The target is a tail assembly chaperone from Microbacterium.

Target sequence: MIDIDAGIAKARARAEKRETVVQPVIFNDAQIGVKMTAMSDDDWRAYTLLHPPREAVRLDLNAATNLDSAVREYQGVVLVDGDESDDLLATNADGETVYRWPEVYDTLSRQDRENLAFALWMIHDSWYQEALKTAGKARTGSPQS

Starting antibody Fv, numbered sequentially along each chain: VH: EVQLVQSGAEVKKPGASVKVSCKASGYTFTSYLIYWVRQAPGQGLEWIGEIYVDSGIKNFNEKFKSRATLTVDTSTSTAYLELSSLRSEDTAVYYCAREAQDIYWGQGTLVTVSS VL: DIQMTQSPSSLSASVGDRVTITCKASQNVNFMLAWFQQKPGKAPKGLIRSARFLQSGVPSRFSGSGSGTDFTLTISSLQPEDFATYYCQQLYSTPLTFGQGTKVEIK

The two are predicted to dock like this:
Amino acid sequence: MIDIDAGIAKARARAEKRETVVQPVIFNDAQIGVKMTAMSDDDWRAYTLLHPPREAVRLDLNAATNLDSAVREYQGVVLVDGDESDDLLATNADGETVYRWPEVYDTLSRQDRENLAFALWMIHDSWYQEALKTAGKARTGSPQS
Amino acid sequence: EVQLVQSGAEVKKPGASVKVSCKASGYTFTSYLIYWVRQAPGQGLEWIGEIYVDSGIKNFNEKFKSRATLTVDTSTSTAYLELSSLRSEDTAVYYCAREAQDIYWGQGTLVTVSS
Amino acid sequence: DIQMTQSPSSLSASVGDRVTITCKASQNVNFMLAWFQQKPGKAPKGLIRSARFLQSGVPSRFSGSGSGTDFTLTISSLQPEDFATYYCQQLYSTPLTFGQGTKVEIK
Repeated sequence: MIDIDAGIAKARARAEKRETVVQPVIFNDAQIGVKMTAMSDDDWRAYTLLHPPREAVRLDLNAATNLDSAVREYQGVVLVDGDESDDLLATNADGETVYRWPEVYDTLSRQDRENLAFALWMIHDSWYQEALKTAGKARTGSPQS
Repeated sequence: EVQLVQSGAEVKKPGASVKVSCKASGYTFTSYLIYWVRQAPGQGLEWIGEIYVDSGIKNFNEKFKSRATLTVDTSTSTAYLELSSLRSEDTAVYYCAREAQDIYWGQGTLVTVSS
Repeated sequence: DIQMTQSPSSLSASVGDRVTITCKASQNVNFMLAWFQQKPGKAPKGLIRSARFLQSGVPSRFSGSGSGTDFTLTISSLQPEDFATYYCQQLYSTPLTFGQGTKVEIK
């Protein structure tokens, strides 16, 4: 029996819980963490439309997204170093809030940019894969595994 | 449903060429690359090369670069591998595959090269 | 070229066994690794993409793990239809090389 009320409640709980990743990079000659938080599925779909895949770039075609520009323009990025964090928001001379992640991104090595691309793709793809594993395990009824 | 349907088995003499087709359906053909792999009898898998369908950009395993030609016909959603100057060690099953989030394979085409 | 080395080359197992196959890359391939199943006379079938994600229609008893250079395919409870040869392939840098294969046989 399909339980519609339980299904909707579970879907709403999942939508409120967003996966994060902390990807190490080298910035200013030190290893720091780049924290990215997943968008909702709907927001991610809309975001990828703004970042169409680059021609003949294997990773972009697999993700259906220009992962370079998608990472560079990604909102809500936080730098972390142990207990310290920086949300990359600064105030300019006009009193306006400026988001400085793209400036940091532009200083990173090609390898660090590639690693961030993988991390961004993985946090937006991983929840469905975990849901499939959980649903398959429950349906097979194996209590020990 | 993604399907890749390949042309039938071929028997060739040394020095000849073979052209294997791979007809795609169930997805937007121009959005993804196609790559080719071969498997000699009792052996493992050997990657030959790839073509990005939209741009026509190609990459080859250096072993095959001088003898392999990859083309596409977008009007028929078909990819082609042509291998020239065939030798007996080219006897293998040749596969096409579409690389995306999921990877789908054609059924394979046996090419036998014998004198 | 990136060399992919699988272990073991073959193994014998019984239905219900947990099976583990490893794949080692000669250099970093990040998560760009796929696993395939091939039965005699058939084309390879995609199992795992990006090291850990099941391809559509693949049973949940299959799982993948690892990143960088060391990767593992696990079958949690071997079924009769799982006796086959398994290959890994790196999708990081051309040529997109395969491991040599691991044959899983019935004991």

All structures and binding effects described here are predicted by computation, not measured in a laboratory.

## Mutant 1

Q: Would heavy-chain E50K with light-chain L91Y and L96F help or hurt the interaction with the target?

A: Hurt, and badly, according to the prediction. In the starting design, heavy-chain E50 forms a salt bridge with target R58, while light-chain L96 packs against that arginine and L91 grazes it. The mutant cannot be placed reliably on the target. Lysine would probably repel R58, and the larger rings may crowd it.

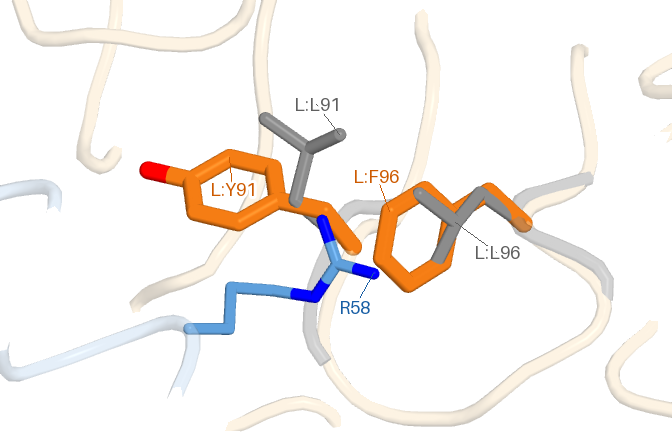
Light-chain L91Y and L96F are overlaid on the earlier pose near target R58, with old side chains gray, new ones orange and target residues blue. Here and below, any dashes link polar atoms that lie close in one sampled model; the text goes by what most predictions agree on, which may be fewer bonds.

## Mutant 2

Q: How does the mutant with heavy-chain E99W and A100N stack up against the best design so far?

A: Far behind it in predicted binding. Heavy-chain E99 makes a salt bridge with target R58 and a hydrogen bond to target N62, which heavy-chain A100 brushes. No dependable pose emerges, but tryptophan cannot replace the glutamate's charge, a likely part of the loss.

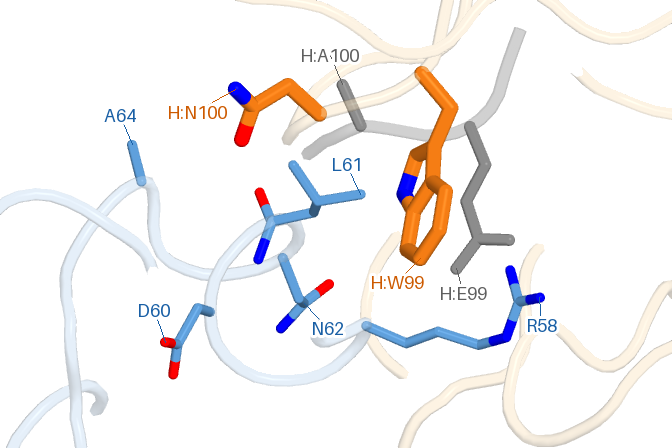
Heavy-chain E99W and A100N are shown with target R58, L61 and N62.

## Mutant 3

Q: Do heavy-chain D54F and A100R strengthen binding?

A: No, predicted binding gets weaker. Heavy-chain D54 lies near the like-charged target E55, so removing its charge looks attractive. Yet both new side chains are bulky, and they may fit poorly beside target E55 and N62. The modelled complex is too uncertain to confirm this.

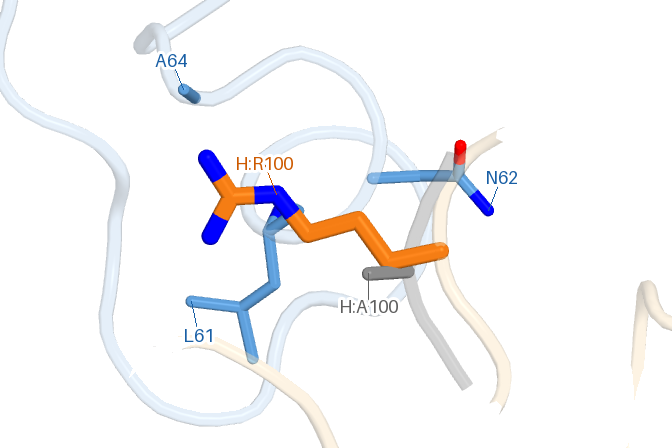
Heavy-chain A100R is shown with target L61, N62 and A64.

## Mutant 4

Q: Would heavy-chain Y32I and L33M with light-chain R52I help or hurt?

A: Hurt, in the prediction. Heavy-chain position 32 has no steady contact either way, and heavy-chain M33 gains packing against target L61. Light-chain I52 still meets target M122 but lacks the arginine's backbone hydrogen bond to target K133. Light-chain N30 and F31 lose contact with target F118 and M122, respectively. These losses may outweigh the gains, which include a hydrogen bond from light-chain N28 to target Q111.

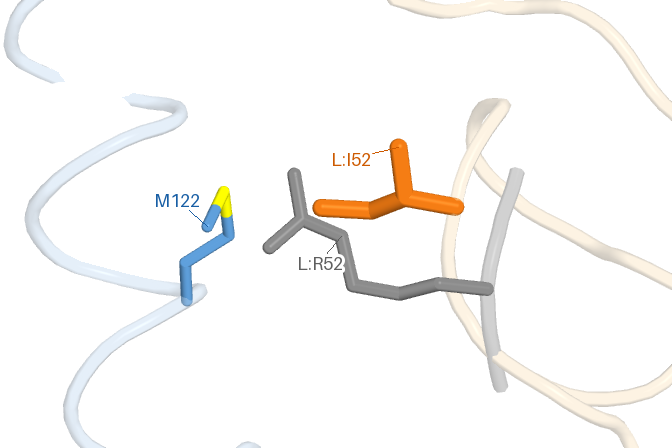
Light-chain R52I is shown beside target M122.

## Mutant 5

Q: How does heavy-chain S55K with light-chain N30D and S50G compare with the best design so far?

A: It falls far behind in computed binding. Heavy-chain S55 rests against target E55, light-chain N30 lies on target F118, and light-chain S50 skims target W121 and M122. Lysine might suit E55, but an aspartate against an aromatic ring could be costly, and glycine may loosen its loop. Without a trustworthy pose, these remain guesses.

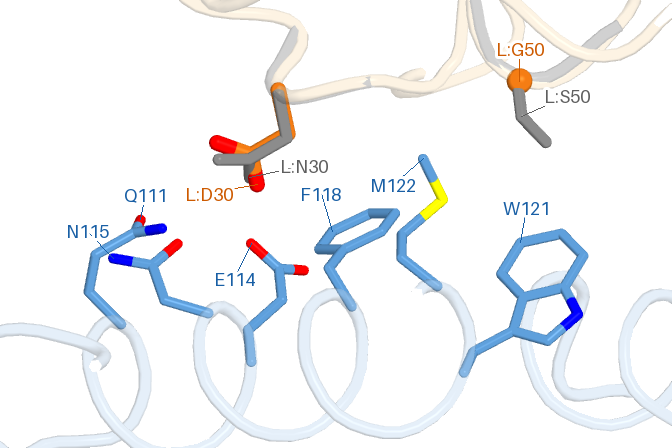
Light-chain N30D and S50G are overlaid on the earlier pose near target F118, W121 and M122.

## Mutant 6

Q: Do heavy-chain Y32V and D54S with light-chain R52I strengthen binding?

A: Yes, predicted binding is stronger, and this becomes the best design so far. Heavy-chain S54 packs against target E55 without the aspartate's negative charge, and heavy-chain V32 just reaches target L61. Light-chain position 52 trades target M122 and K133 for S126, while light-chain S50 settles against target W121. Relief of charge repulsion is a plausible cause, though no mutation is isolated. Light-chain R52I also appears in mutant 4, so it does not guarantee a gain.

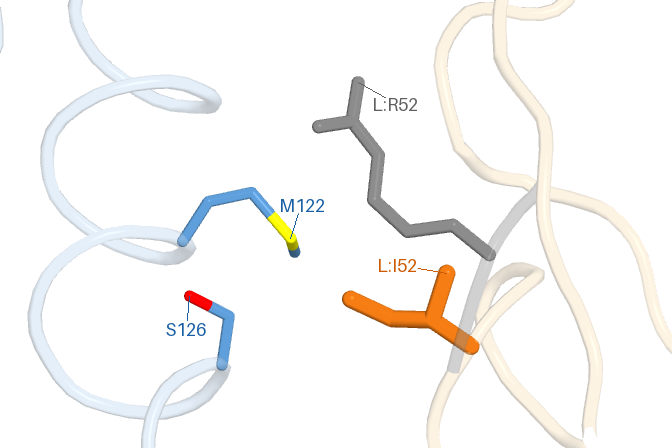
Light-chain R52I is shown with target M122 and S126.

## Mutant 7

Q: Would heavy-chain L33D and light-chain N30I help or hurt the interaction?

A: They are predicted to hurt greatly. In the best design so far, heavy-chain L33 packs against target L61, and light-chain N30 against target F118. The mutant's placement is unresolved, but an aspartate beside L61 would probably shed water without gaining a partner for its charge.

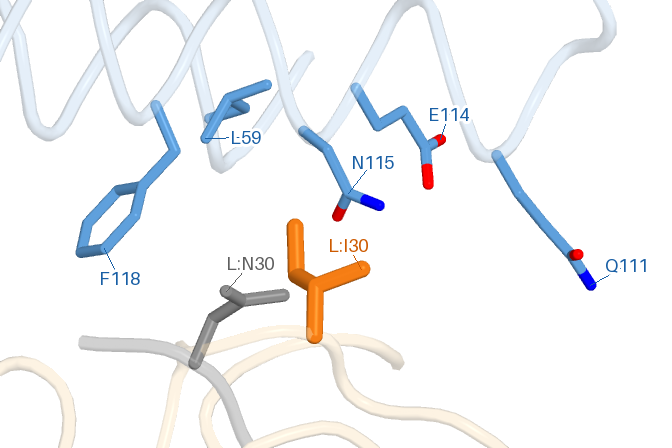
Light-chain N30I is shown with target E114, N115 and F118.

## Mutant 8

Q: How does heavy-chain L33D with light-chain M32I and F53Y stack up?

A: Far behind the best design so far in predicted binding, with no reliable pose. Light-chain M32 ordinarily sits among target R58, L59, N62 and F118, and light-chain F53 lies along target M122, D125 and Q129. Either fit could suffer. Heavy-chain L33D is shared with mutant 7, which casts suspicion on it without proving it responsible.

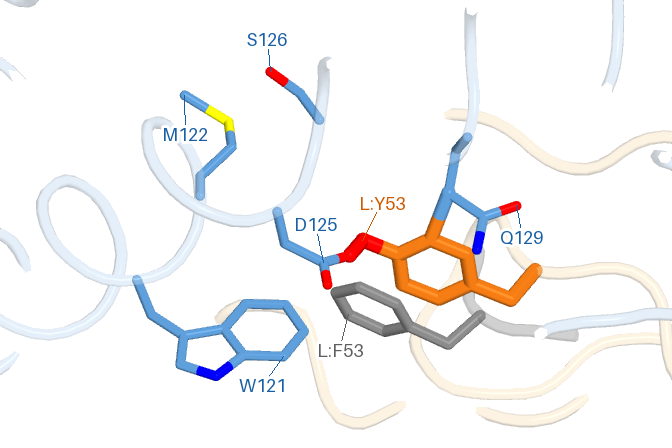
Light-chain F53Y is shown with target M122, D125 and Q129.

## Mutant 9

Q: Do heavy-chain E50Y and E99Y with light-chain F53K strengthen binding?

A: No, binding is expected to be much weaker. The glutamates that pair with target R58 are gone, as is the ring that covers target M122, D125 and Q129. The new contacts cannot be established, but leaving R58 without its acidic partners is a likely cost.

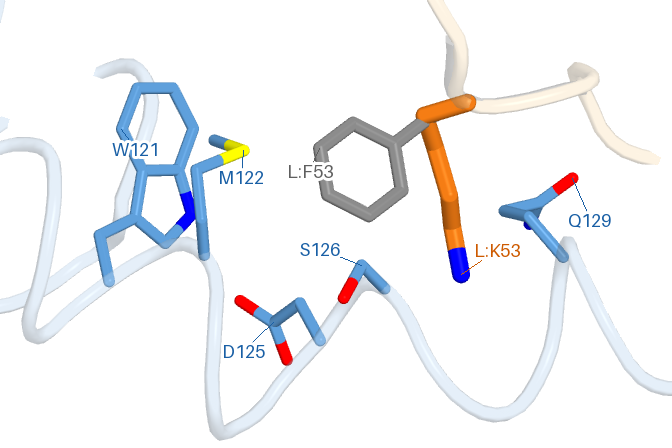
Light-chain F53K is overlaid on the earlier pose near target M122, D125 and Q129.

## Mutant 10

Q: Would heavy-chain D102G with light-chain M32L and I52K help or hurt?

A: Hurt, as modelled. Light-chain L32 keeps target F118 and gains W121, but gives up the methionine's reach to target R58, L59 and N62. Light-chain K52 leaves target S126 and only grazes M122. Heavy-chain G102 comes into faint contact with target N62, heavy-chain Q101 gains a backbone hydrogen bond to it, and light-chain R49 forms a salt bridge with target D125. These apparently do not repay the lost packing.

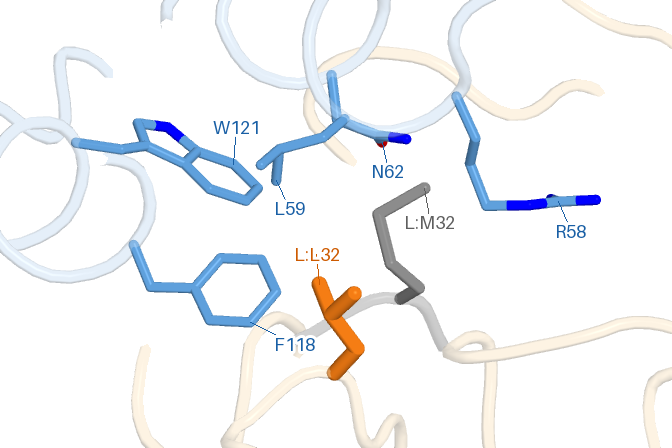
Light-chain M32L is shown with target R58, L59, N62, F118 and W121.

## Mutant 11

Q: Where do heavy-chain A100G and Q101P stand against the best design so far?

A: Behind it in predicted binding. The original residues lightly touch the target around L61 and N62. Heavy-chain P101 now presses against target N62 and W121, and the pose shifts. Polar contacts with target E114 and D125 appear, but light-chain N30, F31 and M32 lose their packing with target F118, M122 and L59, respectively. The rigid proline may reshape its loop at the light chain's expense.

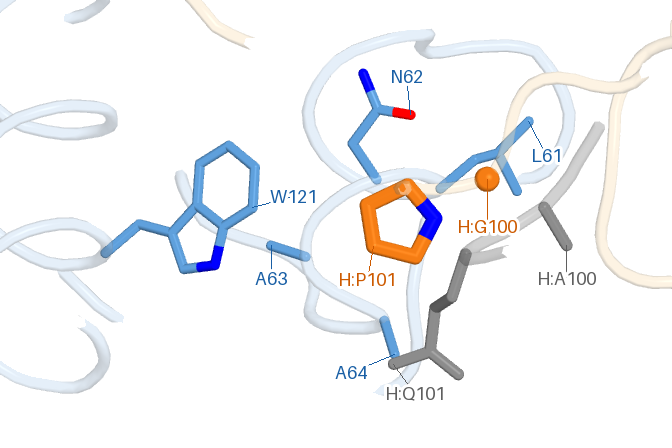
Heavy-chain Q101P and A100G are shown with target L61, N62 and W121.

## Mutant 12

Q: Do heavy-chain S54T and A100G strengthen binding?

A: Yes, computed binding improves, and both mutations join the best design so far. Heavy-chain T54 keeps the packing against target E55 and adds a hydrogen bond to it. Where alanine only brushes target N62, heavy-chain G100 makes a backbone-to-backbone hydrogen bond, and heavy-chain Q101 also bonds to the backbone of that target residue. Glycine may let the loop approach more closely, a benefit the neighboring proline in mutant 11 could prevent.

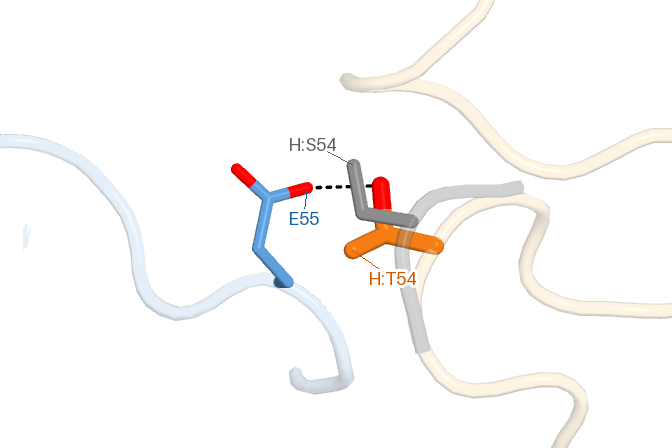
Heavy-chain S54T is shown beside target E55.

## Mutant 13

Q: Would light-chain F31I and I52T help or hurt?

A: Neither, really: predicted binding is about level, and the mutations are not kept. Light-chain I31 retains target F118 and M122 and adds W121, while light-chain T52 leaves target S126 and skims Q129. Around target N62, heavy-chain E99 gains packing and heavy-chain Q101 loses its hydrogen bond. Gains and losses seem to cancel.

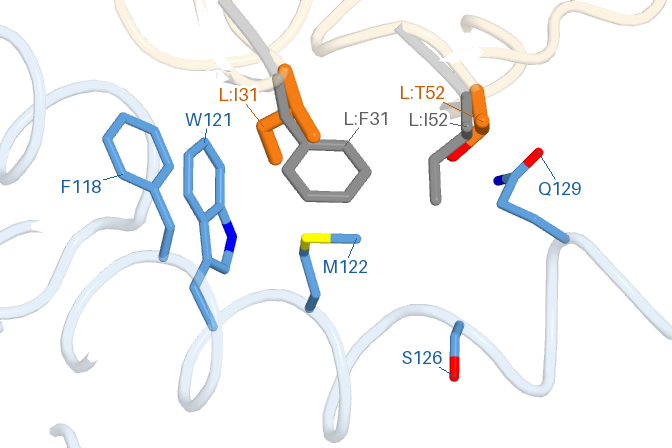
Light-chain F31I and I52T are shown with target F118, W121, M122, S126 and Q129.

## Mutant 14

Q: How do heavy-chain E50D and T54Y with light-chain L54V measure up?

A: Far behind the best design so far in modelled binding, with no clear placement. The shorter aspartate may not reach target R58, and tyrosine may be too large to bond to target E55 as threonine does. Light-chain L54 makes a backbone hydrogen bond to target Q129 and packs against target L132, which valine could fall short of.

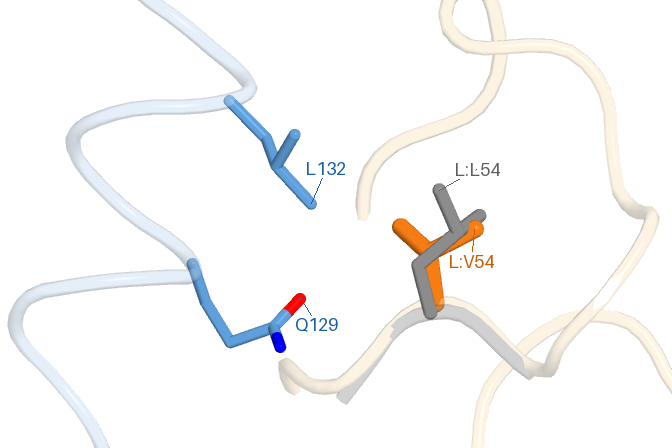
Light-chain L54V is overlaid on the earlier pose near target Q129 and L132.

## Mutant 15

Q: Do light-chain N30M and L96H strengthen binding?

A: No, predicted binding gets much weaker. Light-chain position 30 moves from target F118 to E114 and N115, and light-chain H96 hydrogen-bonds to target R58 instead of packing against it. Heavy-chain T54 loses its hydrogen bond to target E55, and heavy-chain G100 and Q101 lose theirs to the backbone of target N62, though G100 bonds to that residue in another way. With other contacts also gained, these changes only partly explain so large a drop.

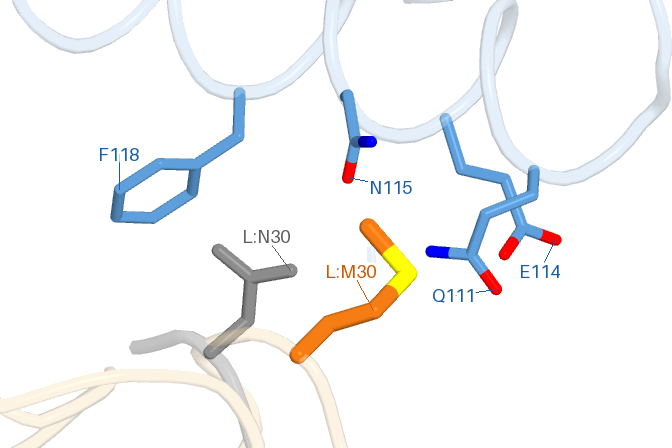
Light-chain N30M is shown with target E114, N115 and F118.

## Mutant 16

Q: Would heavy-chain E50N with light-chain F31V and L91R help or hurt?

A: Hurt severely, the prediction says, and no convincing pose is found. Asparagine cannot keep the salt bridge to target R58, and light-chain R91 brings a positive charge near it, so attraction probably turns to repulsion. Valine also offers target F118 and M122 less surface than phenylalanine does.

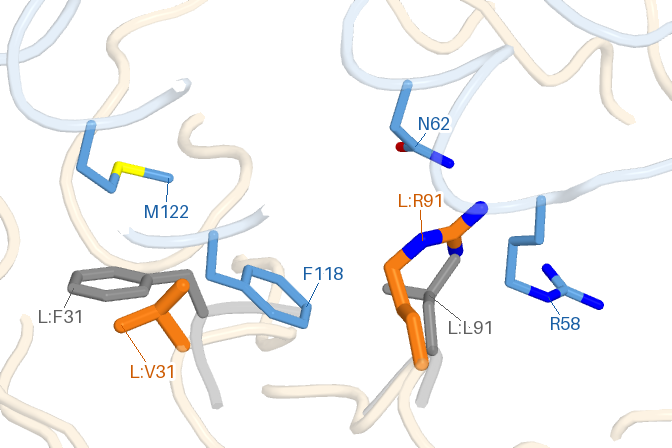
Light-chain F31V and L91R are overlaid on the earlier pose near target R58, N62, F118 and M122.

## What this target wants

The best design overall is mutant 12, which carries heavy-chain Y32V, D54T and A100G and light-chain R52I relative to the start. Its predicted binding is far better than the starting design's, and its interface is modelled with confidence.

Final sequence: VH: EVQLVQSGAEVKKPGASVKVSCKASGYTFTSVLIYWVRQAPGQGLEWIGEIYVTSGIKNFNEKFKSRATLTVDTSTSTAYLELSSLRSEDTAVYYCAREGQDIYWGQGTLVTVSS VL: DIQMTQSPSSLSASVGDRVTITCKASQNVNFMLAWFQQKPGKAPKGLIRSAIFLQSGVPSRFSGSGSGTDFTLTISSLQPEDFATYYCQQLYSTPLTFGQGTKVEIK

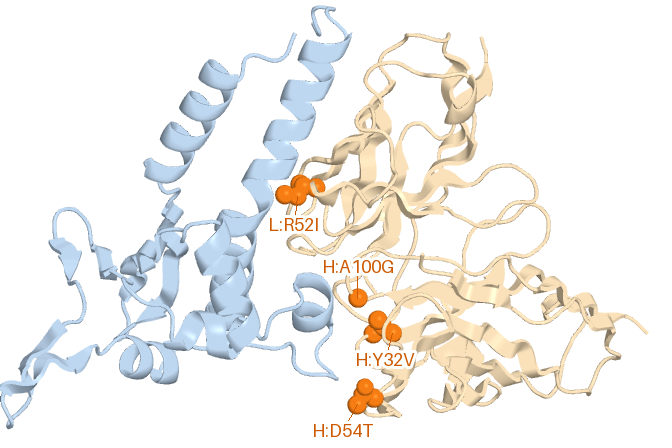
The whole final complex shows the target in pale blue and the binder in pale orange, with side chains that differ from the start as orange spheres.

Every mutant combines several mutations, so preferences at single positions are inferences. Most consistently, the predictions favor glutamates at heavy-chain positions 50 and 99 to pair with target R58, with light-chain L96 packing alongside. They also favor a small, neutral hydroxyl side chain at heavy-chain position 54 facing target E55, and heavy-chain G100 followed by Q101 to bond with the backbone of target N62.

Elsewhere, the favored design relies largely on packing. Heavy-chain Y52 and I57 cover the patch at target A56 and L61. The flexible light-chain M32 spans target R58, N62 and F118, with light-chain N30 also against F118. Light-chain position 31 suits a sizeable hydrophobic side chain, phenylalanine or perhaps isoleucine, against target F118 and M122. Light-chain F53 and L54 follow the target helix from W121 to L132, and light-chain Y92 hydrogen-bonds to target E114.

The predictions argue against removing or shortening the glutamates around target R58, adding positive charge near it, or placing aspartate at heavy-chain position 33, a large ring at heavy-chain position 54 or proline at heavy-chain position 101. They also disfavor new polar contacts that come at the price of established light-chain packing.